# Mutating a nanobody against a putative minor fimbrial subunit

The target is a putative minor fimbrial subunit from Enterobacteriaceae.

Target sequence: MGYRLSCNGRVSDYLKLQIQGNAVTINGESVLQTDVDGLGIRLQTATDGALVSPGNTQWLSFQYSGGSGPAIEAIPVKDNGVTLTGGAFNAGATLVVDYQ

Starting nanobody, numbered sequentially along the chain: QVQLVESGGGSVQAGGSLRLSCAASGSTYGLIVKAWFRQAPGKGREGVAVIAFSTYYADAVKGRFTISQDNAKNTLYLQMNSLKPEDTAMYYCAASNQFTFGNLLDNPGLYQYWGQGTQVTVSS

The predicted pose of the binder on its target:
Amino acid sequence: MGYRLSCNGRVSDYLKLQIQGNAVTINGESVLQTDVDGLGIRLQTATDGALVSPGNTQWLSFQYSGGSGPAIEAIPVKDNGVTLTGGAFNAGATLVVDYQ
Amino acid sequence: QVQLVESGGGSVQAGGSLRLSCAASGSTYGLIVKAWFRQAPGKGREGVAVIAFSTYYADAVKGRFTISQDNAKNTLYLQMNSLKPEDTAMYYCAASNQFTFGNLLDNPGLYQYWGQGTQVTVSS
């Protein structure tokens, strides 16, 4: 039900996730690119705000227990000198999960 | 600071179709989980469909309902085909800036923003 992971044969419950998407640097951090100049989406673990960098080279390791994994929070961020006019935006990302 | 407004509800005979819309406004950046819920009279609110990194549907609506979104319009859709009398309910859209593993259709507490609802009535 939902986004539940199944570990058939008990290979391992030590997993890693990756958020694949185009990255942009805003305020010194690698965040998810949007189609609005100067606007990005900071992805972070909800428990401590730790950055989850988008891309295909970095992984977040976790232990999957009881049908739960880390909660990922999305926070809009902008360049300091940019004025946002509001409205729609697009950002694409893919969640990939694998064994550590 | 986010407003969600549903539309497209109405009355239809069994076997008919409806398309619900949910227009989002305000600080909509970062809403990475979006869903439709429904509530029939005398029952609890139940999840219908969710769109996040992928889509997921309640078993009762699989193959009949399709969730989609148009990010350029900040609008979430629910295409409802082959409607049955048991689909009669108030339909709500909901959104969250948090994704987690688990059943997003069984966890209404995850959702930070809710619409006022739109009534769907399916007569036999």

All structures and effects on binding described here come from computed models of the complex, not from measurements.

## 1. Y56E, N103E, D106E

With Y56E in CDR2 and N103E and D106E in CDR3, predicted affinity increases, and this variant becomes the parent. Binder Y56 lay against target M1 and G2; E56 lies against G2 and Y3, and its hydrogen bond shifts from the backbone of G2 to that of Y3. Binder E106 forms a salt bridge with target R4, which E103 also grazes. Charge pairing may help, but no mutation is isolated.

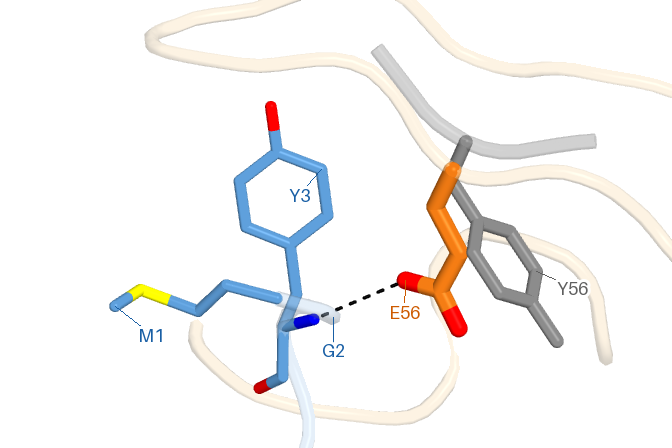
Y56E beside target M1, G2 and Y3, with the old side chain gray, the new one orange and target residues blue. Throughout, dashed lines are the polar contacts of just the one model drawn; a bond that most other predictions lack is treated as absent in the text.

## 2. L104I, E106D

L104I together with the reversion E106D is expected to enhance affinity, and both are carried forward. The mutated residues lose their contacts with target Y3 and R4, and CDR2 loosens its hold on Y3. Meanwhile, binder T100 reaches target S68, and binder F101 gains contact with target L15 and a backbone hydrogen bond to G69. Better seating of CDR3 plausibly outweighs the lost salt bridge.

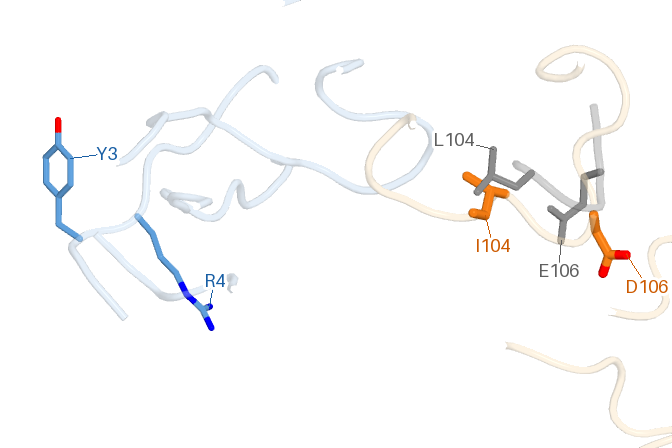
L104I and E106D near target Y3 and R4.

## 3. E56Y, G102H, E103N

The variant carrying E56Y, G102H and E103N is expected to be a much weaker binder. In the parent, E56 now has no stable contact, G102 skims target Y64 and G67, and E103 skims G67. The variant cannot be placed reliably, and such light contacts do not explain why.

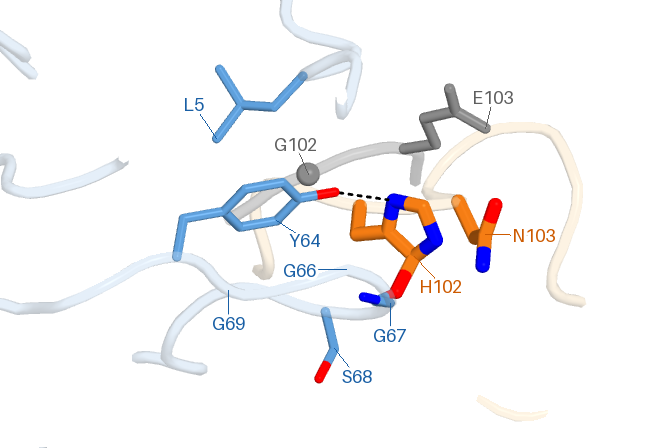
G102H and E103N near target Y64, G67, S68 and G69.

## 4. G102H, E103N

With only G102H and E103N, predicted affinity again decreases sharply. The binding mode remains uncertain, so the loss does not require E56Y. Replacing a flexible glycine may alter the CDR3 turn beside target G67, at least in this parent.

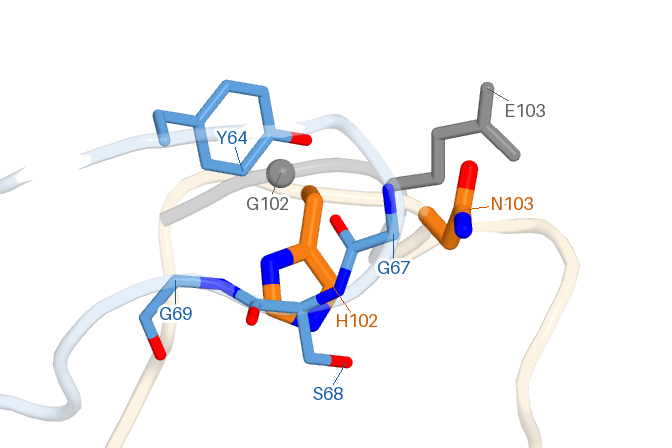
G102H and E103N overlaid on the parent's pose, beside target Y64, G67, S68 and G69.

## 5. A52L, E56Y, G102H

Combining A52L, E56Y and G102H is expected to reduce affinity greatly. Binder A52, like E56, has no persistent target contact in the parent. All three mutations add bulk, but without a dependable model of the complex, none can be singled out.

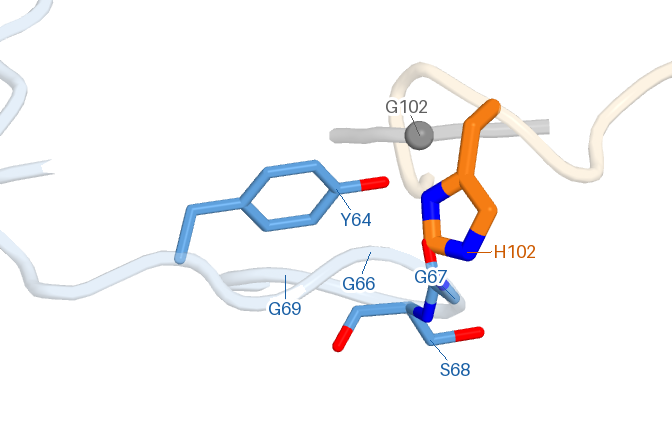
G102H superposed on the parent's pose, near target Y64 and G66 through G69.

## 6. E56Y, G102H

E56Y and G102H without A52L also give a much weaker predicted binder, with no settled orientation on the target. The previous loss therefore does not depend on the leucine. G102H, beside target Y64 and G67, is common to variants 3 through 6 but is not tested alone.

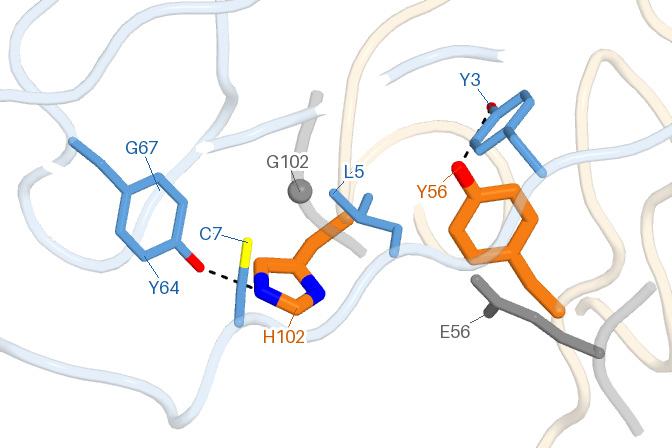
G102H and E56Y with target Y3, L5, C7, Y64 and G67.

## 7. E56Y, E103N

Predicted affinity decreases markedly when E56Y and E103N are made with G102 intact. Binder Y56 returns to target M1 and G2, while residue 103 trades a glancing contact with target G67 for one with R4. These contacts do not account for the loss, but this pair of reversions is unfavorable even without the histidine.

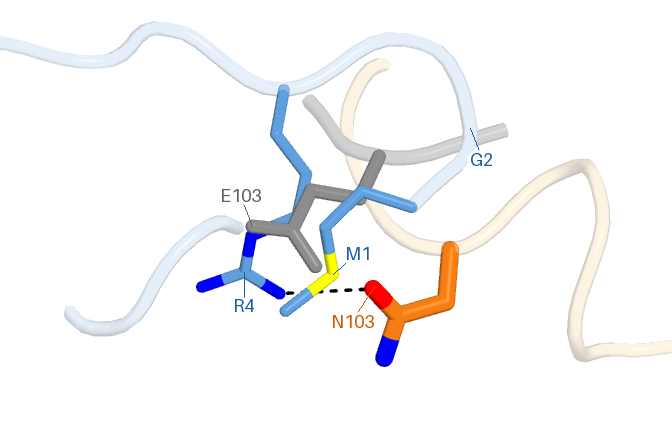
E103N near target M1, G2 and R4.

## 8. Y29T, I32F

The CDR1 mutations Y29T and I32F are expected to reduce affinity severely. In the parent, Y29 rests on a hydrophobic patch of target L39, P76 and F89 and hydrogen-bonds to the G87 backbone, while binder I32 touches target A74. Threonine probably cannot cover that patch, and phenylalanine may crowd A74, though no reliable complex emerges to check either idea.

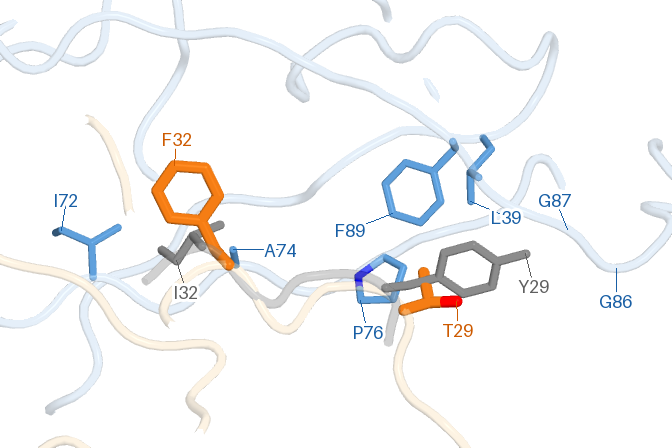
Y29T and I32F among target L39, A74, P76, G87 and F89.

## 9. Y29G, N97L

Pairing Y29G with N97L causes a large decrease in predicted affinity and leaves the pose unresolved. Glycine removes the same ring from the hydrophobic patch. Binder N97 hydrogen-bonds to the backbone of target A74 through both its main chain and its side chain, and leucine cannot supply the side-chain bond. Either loss could matter.

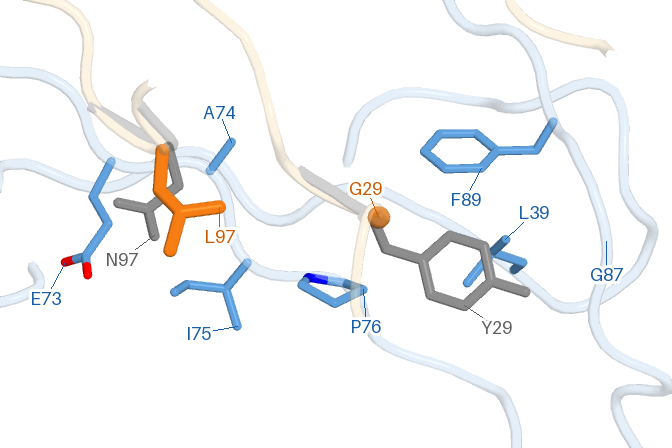
Y29G and N97L placed on the parent's pose, with target L39, A74, P76 and F89.

## 10. G102H, E103N, I104L

G102H, E103N and I104L together are expected to make a far weaker binder. H102 contacts target S68 and hydrogen-bonds to the G67 backbone, while binder N103 and L104 make no lasting contact. However, binder F101 loses its contact with target L15 and its backbone bonds to G69 and P70. The histidine's gains seem to come at its neighbor's expense here.

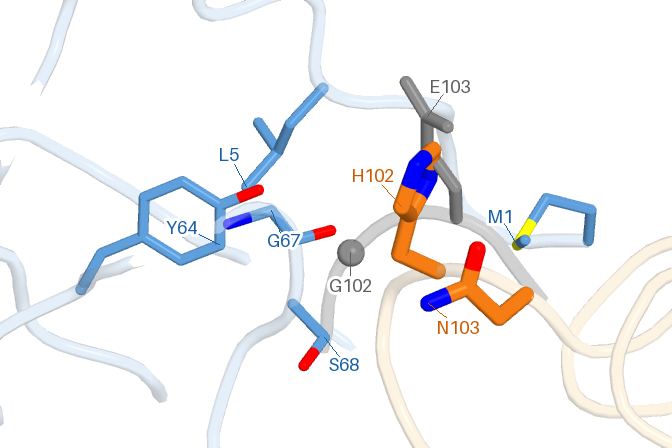
G102H and E103N with target Y64, G67 and S68.

## 11. N97E, F99L

With N97E and F99L, predicted affinity falls steeply, and the nanobody finds no convincing placement. Parent residues N97 and F99 pair their backbones with target A74 and I72, much as adjacent strands do, and the F99 ring meets target L95. Glutamate lacks asparagine's side-chain hydrogen-bond donor and leucine has less reach than phenylalanine, so either may unsettle this segment.

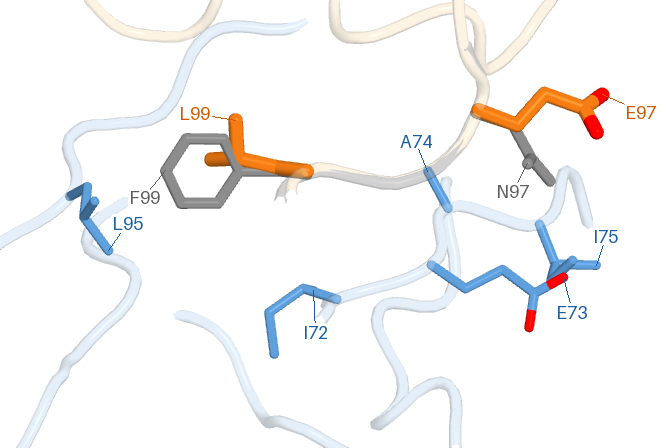
F99L and N97E overlaid on the parent's pose, along target I72 through I75 and L95.

## 12. F53I, E103T

F53I with E103T is expected to reduce affinity substantially. The parent's F53 spreads across target I19, A93, T94 and L95, whereas its E103 only brushes G67. A branched isoleucine may cover that strand surface less well than a flat ring, but the pose is uncertain and E103T could contribute.

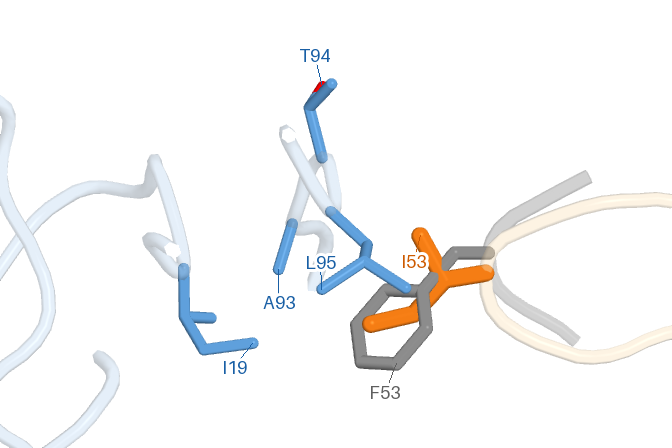
F53I beside target I19, A93, T94 and L95.

## 13. F53S, F99I, F101M

The variant with F53S, F99I and F101M is expected to bind much more weakly and has no well-defined pose. In the parent, F101 nestles among target L15, F62, Y64, G69, P70 and V97, a largely hydrophobic site suited to a ring. Removing it along with the rings at binder positions 53 and 99 probably sacrifices much of the nonpolar packing.

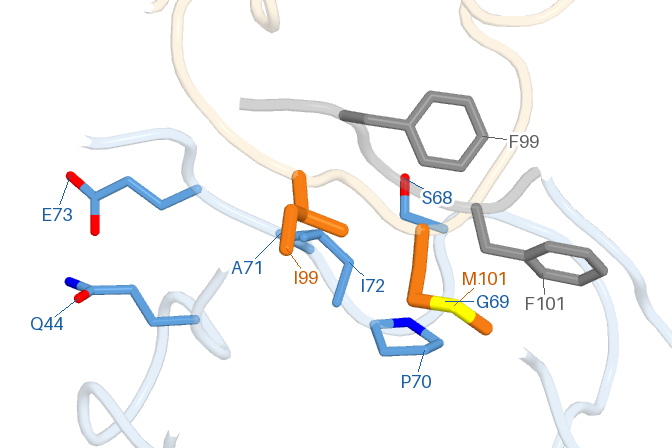
F101M and F99I superposed on the parent's pose, along target S68 through E73.

## 14. I32V, F53M

I32V and F53M produce a large drop in predicted affinity. Valine shortens the side chain facing target A74, and methionine replaces the rigid ring over target I19 and L95 with a flexible chain. The modelled complex is unreliable, but the result suggests that hydrophobicity alone is not enough at one or both positions.

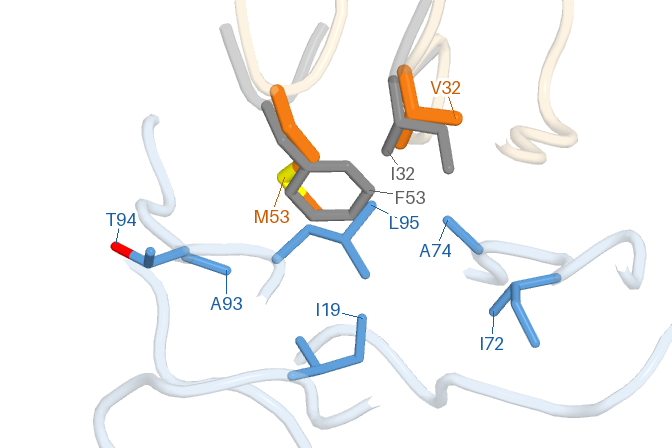
F53M and I32V near target I19, A74, A93 and L95.

## 15. A52L, G102H, E103N

With A52L, G102H and E103N, predicted affinity increases, and this variant becomes the parent. Binder H102 and N103 now both lie against target S68, with H102 hydrogen-bonded to it, backbone to backbone. Elsewhere, binder T28 gains a hydrogen bond to the target G87 backbone. Binder F53 leaves target I19 and L95 and picks up G92, while binder F99 moves from L95 to I19.

This variant differs from variant 4 only by A52L, so the leucine makes the difference in this background, although it does not rescue the combination in variant 5. L52 has no consistent target contact and may act indirectly, by adjusting how the binder's loops sit.

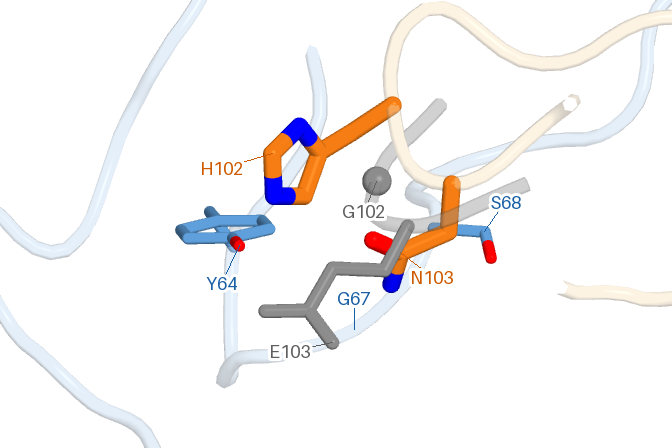
G102H and E103N beside target Y64, G67 and S68.

## 16. F53A, Q98S

Introducing F53A and Q98S into the new parent is expected to reduce affinity strongly. Binder F53 was covering target L32, G92 and A93, and binder Q98 lay along target E73. Both shorter side chains probably give up packing, though no trustworthy pose remains to inspect.

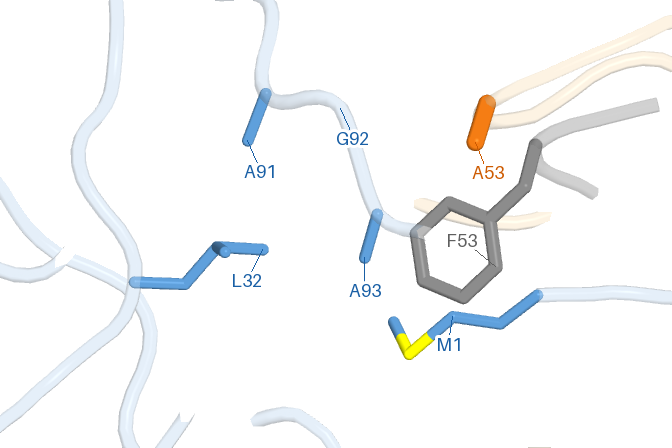
F53A near target L32, A91, G92 and A93.

## 17. N97T, F99L, H102P

N97T, F99L and H102P yield a far weaker predicted binder whose placement is unclear, so the parent stands. Threonine may not reach the backbone of target A74, and leucine may underfill the space among target I19, L43 and I72. Proline restricts the backbone and lacks an amide hydrogen, which could disrupt the pairing with target S68.

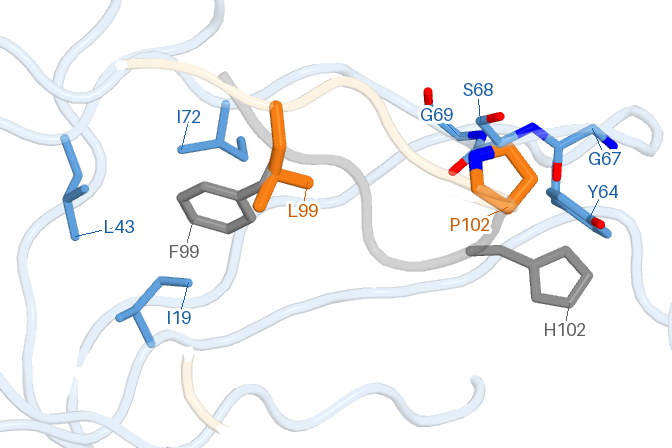
F99L and H102P placed on the parent's pose, with target I19, L43, S68 and I72.

## The final design and what the target wants

The best design is variant 15, which is expected to be a much stronger binder than the starting nanobody and has a confidently modelled interface. It carries A52L, Y56E, G102H and L104I, with positions 103 and 106 back at their original residues.

Final sequence: QVQLVESGGGSVQAGGSLRLSCAASGSTYGLIVKAWFRQAPGKGREGVAVILFSTEYADAVKGRFTISQDNAKNTLYLQMNSLKPEDTAMYYCAASNQFTFHNILDNPGLYQYWGQGTQVTVSS

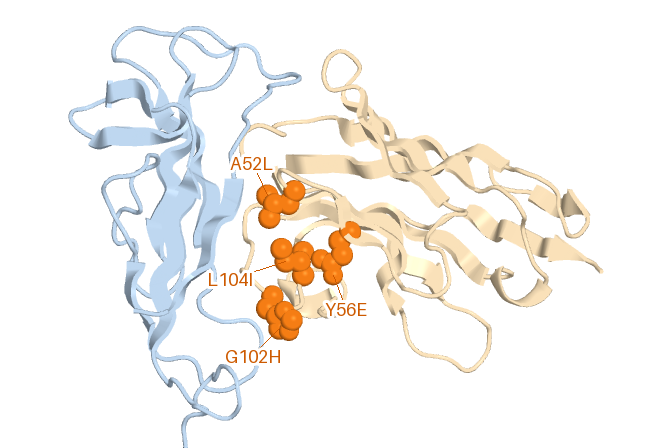
The whole final complex, with the target pale blue, the binder pale orange and side chains that differ from the start as orange spheres.

The predictions favor a binder that pairs its CDR3 backbone with the target and covers the nearby hydrophobic surface with aromatic rings. Binder N97, F99 and H102 pair with target A74, I72 and S68, respectively, and the N97 amide adds its own hydrogen bond. Among the binder's rings, Y29 covers target L39, P76 and F89; F53 covers L32, G92 and A93; F99 meets I19, L43 and I72; and F101 sits among F62, Y64 and V97. Binder I32 and Q98 add packing against target A74 and E73.

The models disfavor replacing those rings, even with aliphatic hydrophobic residues, or changing N97, although each such mutation was tested alongside others. Contacts with the target's N-terminus, including the R4 salt bridge, appear dispensable. At the edge of the interface, context matters: binder H102 and N103 are favored only in the variant that also has L52, E56 and I104, so the predictions support keeping that set together.